How does a small protein grip a mostly helical surface where leucines and alanines lie among charged and polar side chains? Covering nonpolar groups releases water, but burying a charge without a partner is costly. That is the problem this site on the bacterial ribosomal silencing factor RsfS poses for a nanobody. Every structure here is modelled rather than measured, so read each effect on binding as a prediction.

The target sequence: MDLVSNQAGLDQEAEDALSRLSPEQRSQTILSLILQELDDDKAENVVTIPLAGKSDIADAMVIASGRSQRHVAAMADKVLRRLKDAGFGRARIEGKTACDWVLIDAEDVIVHLFRPEVRDFYNLERVWSEAAHAPAKPDA

The starting nanobody: QVQLQESGGGLVQPGGSLRLSCAASGTISRSFYMGWYRQAPGKERELVASIFVNDITGYAESVEGRFTISRDNVKNTLYLQMNSLKPEDTAMYYCRDGRTGSWGQGTQVTVSS

Predicted complex (target, then binder):
């Protein structure tokens, strides 16, 4: 792979500014970046579950659907690219090969991208929604 | 490559106000970070104000409450409203787009009686 000179993460000045944010502001900023990218990519049924104070795995969990395996893969790639460009190069991606369920671990935020039938089978948002706040009625 | 052009500087009396503009040659709505910096003669460049993709802002302690950063994503322009100016605010002011790391040419602000 040939790296071009325009491939840089967040520069030092921006990293300094980011370090001045509170942990909550930093997590909100990362979450906003992810949600903006998913919206641009036409992700379906996007759900955000706040986890701060409820679980130590992340401050928030995002669950979204893609129309096809190819759509799920493309969204995952774009989210990961955007995170790396913003200085979050430790983000990791799992499940890419089959693309029925892709996980992006962005430390403060965890993203699950699913094909819809796989999403219904695992039902992560119901489990985590009951843990995080007042229960929603998904069969209403 | 994104080009940045600062304007709006000038000579102003202590207690006065100025509004700086930073016109970008490209779209800034997706910029994770933009910021204003300043450099006084003989001193290092320092961060003055920052704005993130979700419009969360940050300020250097020396300017908080007096300066306001904002942006217009339609005009692709970043602003710095500077009120209650002091002689120690005298510096060359620069804007920056963290996506590309580009520096503008700067605009001089001089606060003198």
């Amino acid at each position: 792979m040939d790296l071009v000179s325009n491939q840089a993460g967040l520069d030092q000045e921006a990293e300094d500014a980011l370090s001045r944010l509170s942990p909550e502001q930093r997590s909100q900023t990362i979450l906003s970046l992810i949600l903006q990218e998913l919206d641009d990519d036409k992700a379906e049924n996007v759900v955000t579950i706040p986890l701060a104070g409820k679980s130590d795995i992340a401050d928030a969990m995002v669950i979204a659907s893609g129309r096809s395996q190819r759509h799920v893969a493309a969204m995952a790639d774009k989210v990961l690219r955007r995170l790396k460009d913003a200085g979050f190069g430790r983000a990791r991606i799992e499940g890419k090969t089959a693309c029925d369920w892709v996980l992006i671990d962005a430390e403060d935020v965890i993203v699950h991208l699913f094909r819809p039938e796989v999403r219904d089978f695992y039902n992560l948002e119901r489990v985590w929604s009951e843990a995080a706040h007042a229960p929603a009625k998904p069969d209403a | 490559q994104v080009q940045l052009q600062e304007s709006g500087g000038g000579l102003v009396q202590p207690g006065g106000s100025l509004r700086l503009s930073c016109a970008a040659s490209g779209t800034i709505s997706r910029s994770f970070y933009m910021g204003w910096y300043r450099q006084a003669p003989g001193k290092e460049r320092e961060l003055v104000a920052s704005i993130f993709v979700n419009d969360i802002t940050g300020y250097a302690e020396s300017v908080e409450g007096r300066f306001t950063i904002s942006r217009d994503n339609v005009k692709n322009t970043l602003y710095l409203q500077m009120n209650s100016l002091k002689p120690e605010d005298t510096a060359m002011y620069y804007c920056r787009d963290g996506r590309t790391g580009s520096w503008g040419q700067g605009t001089q602000v001089t606060v003198s009686s």

Residues are numbered sequentially along each chain, not by an antibody scheme. All mutations are in the binder.

## Proline at 96

Relative to the starting design, would R96->P be expected to raise or lower binding? Lower it, most likely. Neither design settles into a reliable pose, so no contact explains this result in CDR3. The starting design remains the running best.

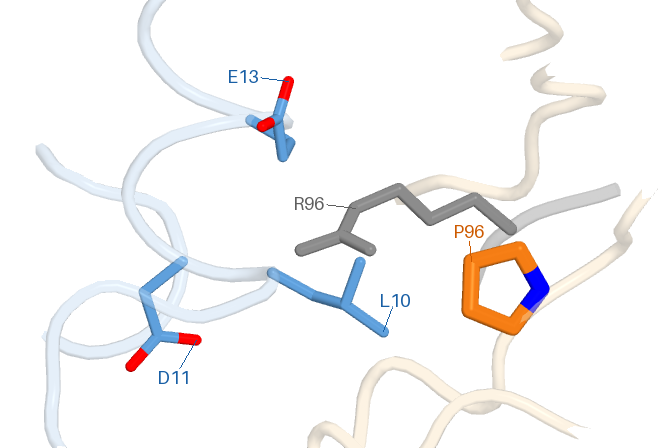
R96->P beside target L10, D11 and E13, with the old side chain gray, the new one orange and target residues blue. Here and below, any dashes link polar atoms that lie close in one sampled model; the text follows the consensus of the predictions, so the two can differ.

## Leucine at 30

Rank R30->L against the running best: which should bind more strongly? The running best is predicted to. This mutant trades a CDR1 charge for a hydrocarbon, but with both poses uncertain we cannot say what is lost. R30 stays.

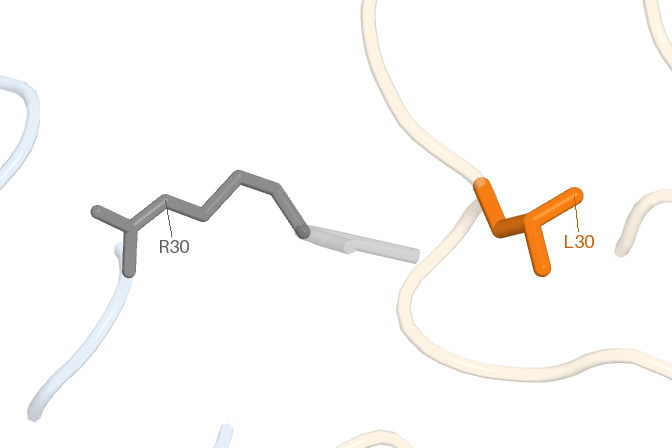
R30->L, with the old binder laid onto the new pose and no target residue near enough to draw.

## Serine at 99

Does R99->S hurt predicted binding? No, it helps, and this mutant becomes the running best. A credible pose now emerges, with S99 in CDR3 just grazing target D85. So faint a contact suggests that the benefit comes from removing arginine's bulk or positive charge.

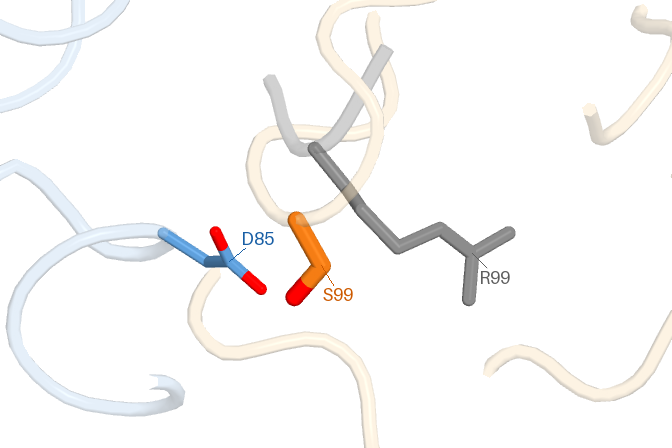
R99->S beside target D85.

## Glycine at 96

Would you classify R96->G as affinity-enhancing, affinity-reducing or neutral? Strongly affinity-reducing, by prediction. In the running best, R96 rests against target E13; with glycine, the binder has no dependable placement. Losing a long, positive side chain beside an acidic one is a plausible cause. We keep R96.

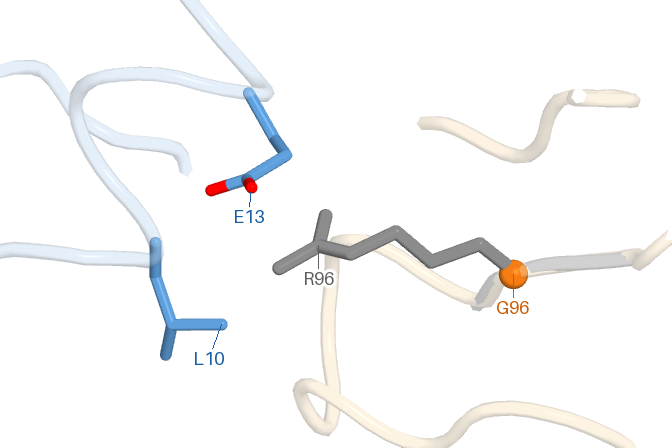
R96->G laid onto the earlier design's pose, beside target L10 and E13.

## Aspartate at 33

Does Y33->D reduce affinity for the target? Yes, computed affinity falls sharply. Y33 in CDR1 hydrogen-bonds to the backbone of target E13 and covers target A14 and A17, while the mutant finds no convincing pose. Small alanines leave room for a ring to lie against a helix, and aspartate probably covers them poorly while bringing negative charge near a glutamate. Y33 stays.

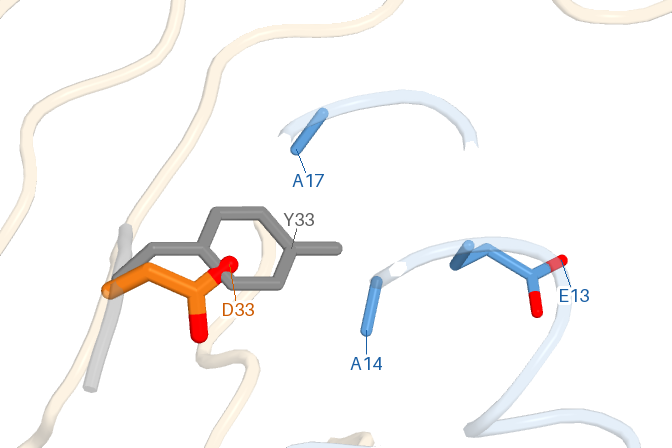
Y33->D laid onto the earlier design's pose, beside target E13, A14 and A17.

## Lysine at 59, aspartate at 99

Briefly: Y59->K with S99->D, and binding? Essentially no predicted effect. Position 59 in CDR2 brushes target R20 either way, and position 99 shifts its faint contact from target D85 to R82. Elsewhere, binder I56 meets target Q28, binder R96 forms a salt bridge with target E13, and binder R30 no longer sits close to the like charge of target R82. These changes look helpful but bring no net gain, so neither mutation is kept.

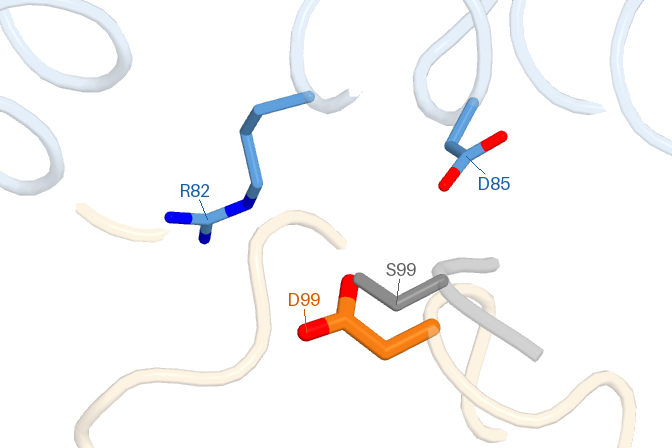
S99->D beside target R82 and D85.

## Glycine at 52

Would you expect F52->G to raise or lower binding? Lower it greatly, according to the prediction. F52 in CDR2 lies against target A17, L18, L21 and T29, a largely nonpolar patch well suited to a phenyl ring. Glycine has nothing to cover it with, which may be why the pose becomes uncertain. F52 is retained.

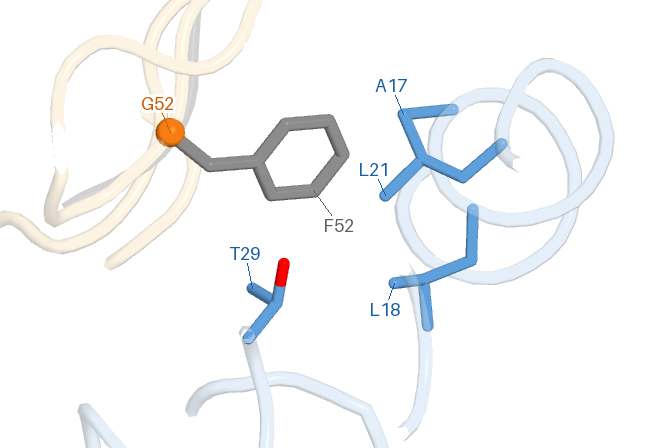
F52->G laid onto the earlier design's pose, beside target A17, L18, L21 and T29.

## Valine at 30, leucine at 52

Rank R30->V plus F52->L against the running best: which should bind more strongly? The running best, by a wide predicted margin. Binder R30 lies against target Q36, forms a salt bridge with target D40 and makes a backbone hydrogen bond to target R82, despite their like charges. The mutant gives up that charge and the F52 ring, and cannot be placed reliably. Either loss could be responsible, and both mutations are dropped.

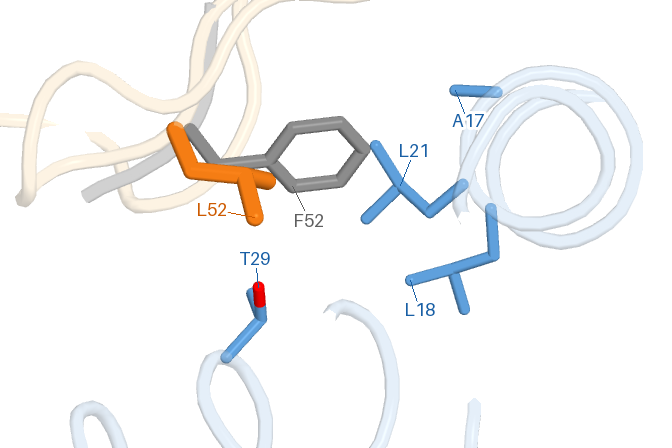
F52->L laid onto the earlier design's pose, beside target A17, L18, L21 and T29.

## Leucine at 53, glycine at 54

Does V53->L with N54->G hurt binding? No, the pair is predicted to help, and both carry forward. In CDR2, V53 only skims the target, whereas the longer L53 presses against target L33 and Q36 and makes a backbone hydrogen bond to target T29. G54 gives up asparagine's hydrogen bond to target T29 and its packing against T29 and S32.

Nearby, binder I56 gains contact with target Q28 and T29, and binder T57 gains a backbone hydrogen bond to target Q25. The loop seems to seat more closely, though we cannot credit either mutation alone.

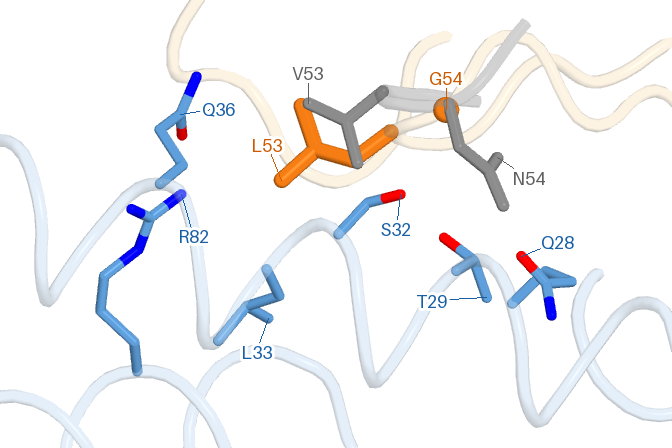
V53->L and N54->G beside target Q28, T29, S32, L33, Q36 and R82.

## Tryptophan at 33, serine at 58

Is Y33->W with G58->S affinity-enhancing, affinity-reducing or neutral? Strongly affinity-enhancing in the model, so both join the running best. Y33 by now packs against target A17 alone, while W33 spans target E13, A14 and A17. S58 lightly touches target R20 and L21, where glycine has no steady contact, and binder framework residue L47 gains a backbone hydrogen bond to target R20. The broader ring plausibly covers more helix, but the two mutations are not tested separately.

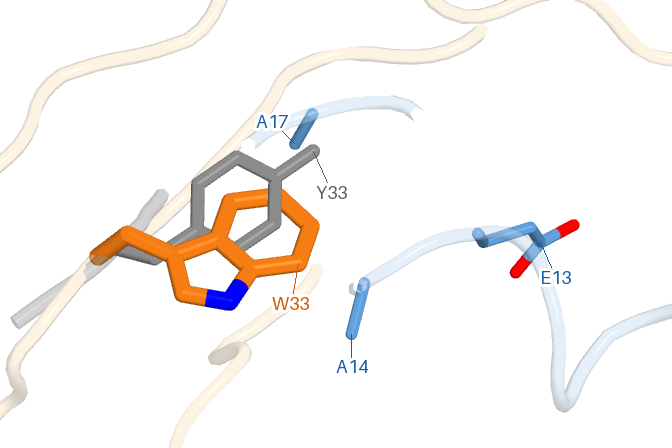
Y33->W beside target E13, A14 and A17.

## Tyrosine at 32

Does F32->Y reduce affinity? Yes, predicted affinity drops steeply. F32 in CDR1 nestles among target L18, T29, L33, A86 and F88. Y32 instead lies against target D85 and A86, hydrogen-bonding to the D85 backbone. The mostly nonpolar pocket apparently cannot accommodate the hydroxyl, and one new bond does not seem to repay the lost packing. We keep F32.

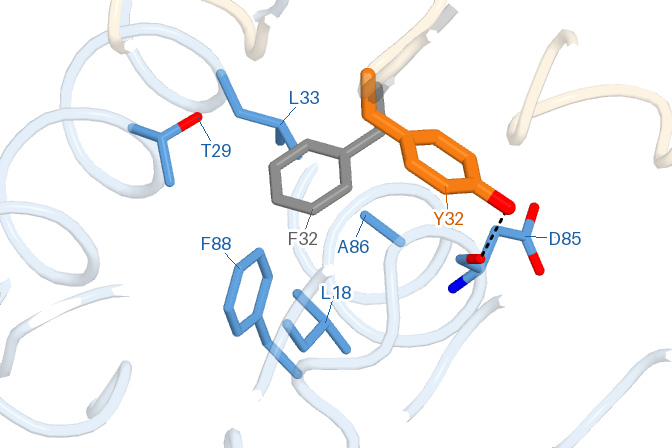
F32->Y among target L18, T29, L33, D85, A86 and F88.

## Glycine at 55

In brief, what does D55->G do to predicted binding? Improves it, and the mutation is kept. Neither residue contacts the target steadily. Binder F52 gains packing against target T29, while binder L53 loses its backbone hydrogen bond to that residue. This exchange does not clearly explain the gain; added flexibility or the removal of a charge may contribute.

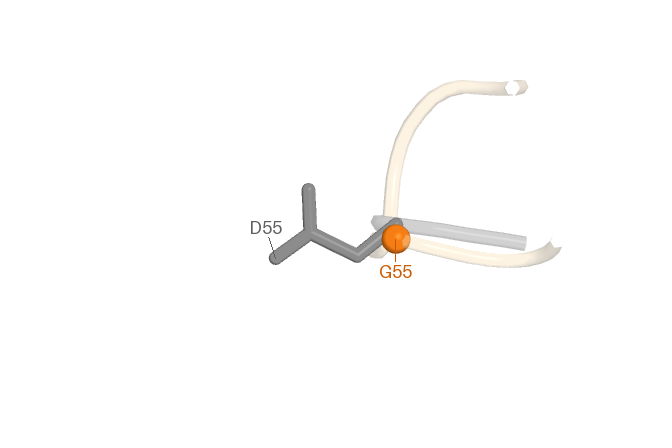
D55->G, with no target residue near enough to draw.

## Threonine at 56, isoleucine at 59

Would I56->T with Y59->I be expected to raise or lower binding? Lower it, most likely, and by a lot. Binder I56 reaches target L21, Q25, Q28 and T29, but the smaller, more polar threonine keeps only Q25. Position 59 also loses its glancing contact with target R20. Lost packing at 56 is a plausible cause, though this mutant cannot isolate it. The running best stands.

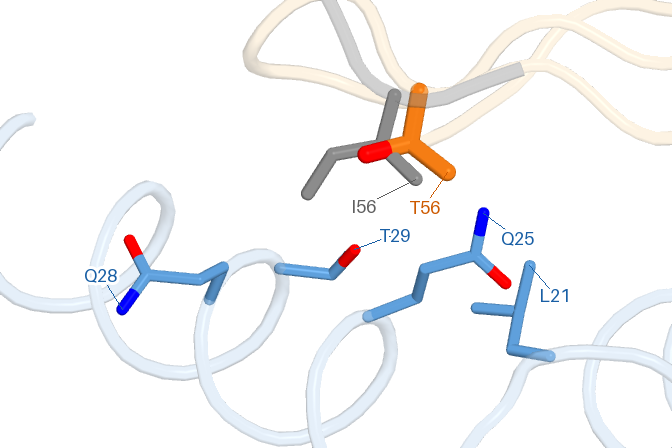
I56->T beside target L21, Q25, Q28 and T29.

## Tyrosine at 53, lysine at 96

Which should bind more strongly, the running best or a mutant with L53->Y and R96->K? The running best is predicted to be far stronger. Its L53 sits against target L33 and Q36 and its R96 pairs with target E13, whereas the mutant has no trustworthy pose. Tyrosine may be too bulky, or lysine may lack arginine's reach and hydrogen-bonding geometry. Neither is adopted.

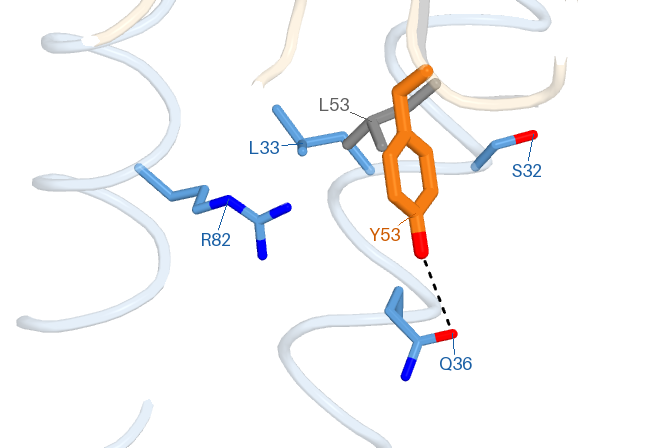
L53->Y beside target S32, L33, Q36 and R82.

## Methionine at 32

Does F32->M hurt binding? Yes, the prediction is that it does. M32 still contacts target L18, T29, L33 and A86 but misses F88. Binder L53 also loses its packing against target Q36, as does binder I56 against target T29. A flexible nonpolar chain seems to fill this pocket less completely than a flat ring, so F32 stays.

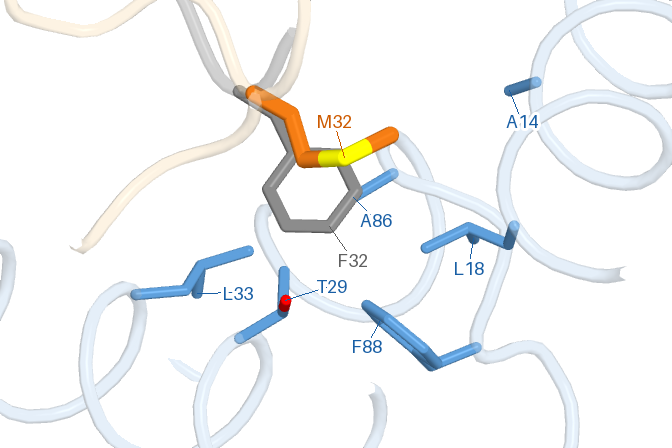
F32->M among target A14, L18, T29, L33, A86 and F88.

## What this target wants

The best design overall carries Y33->W, V53->L, N54->G, D55->G, G58->S and R99->S. It has a confidently modelled interface and is predicted to bind far better than the start.

Its sequence: QVQLQESGGGLVQPGGSLRLSCAASGTISRSFWMGWYRQAPGKERELVASIFLGGITSYAESVEGRFTISRDNVKNTLYLQMNSLKPEDTAMYYCRDGSTGSWGQGTQVTVSS

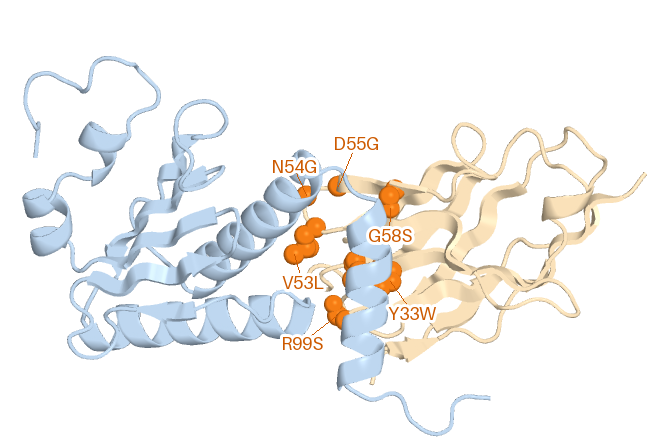
The final complex, with the target pale blue, the binder pale orange and side chains that differ from the start as orange spheres.

The predictions favor an aromatic core on the binder: phenylalanine at 32 in the pocket lined by target L18, L33 and F88, tryptophan at 33 over target A14 and A17, and phenylalanine at 52 against target L18 and L21. Aliphatic side chains, leucine at 53 and isoleucine at 56, extend that surface, with glycines between them. Around this core they favor arginines facing acids, with binder R30 bridging to target E37 and D40, and binder R96 to target E13.

They argue against a hydroxyl or flexible chain at 32, an acid at 33, stripping the ring from 52, removing the arginine at 30 or 96, and keeping one at 99. Above all, they favor covering the target's nonpolar patches fully and placing charges where a partner waits.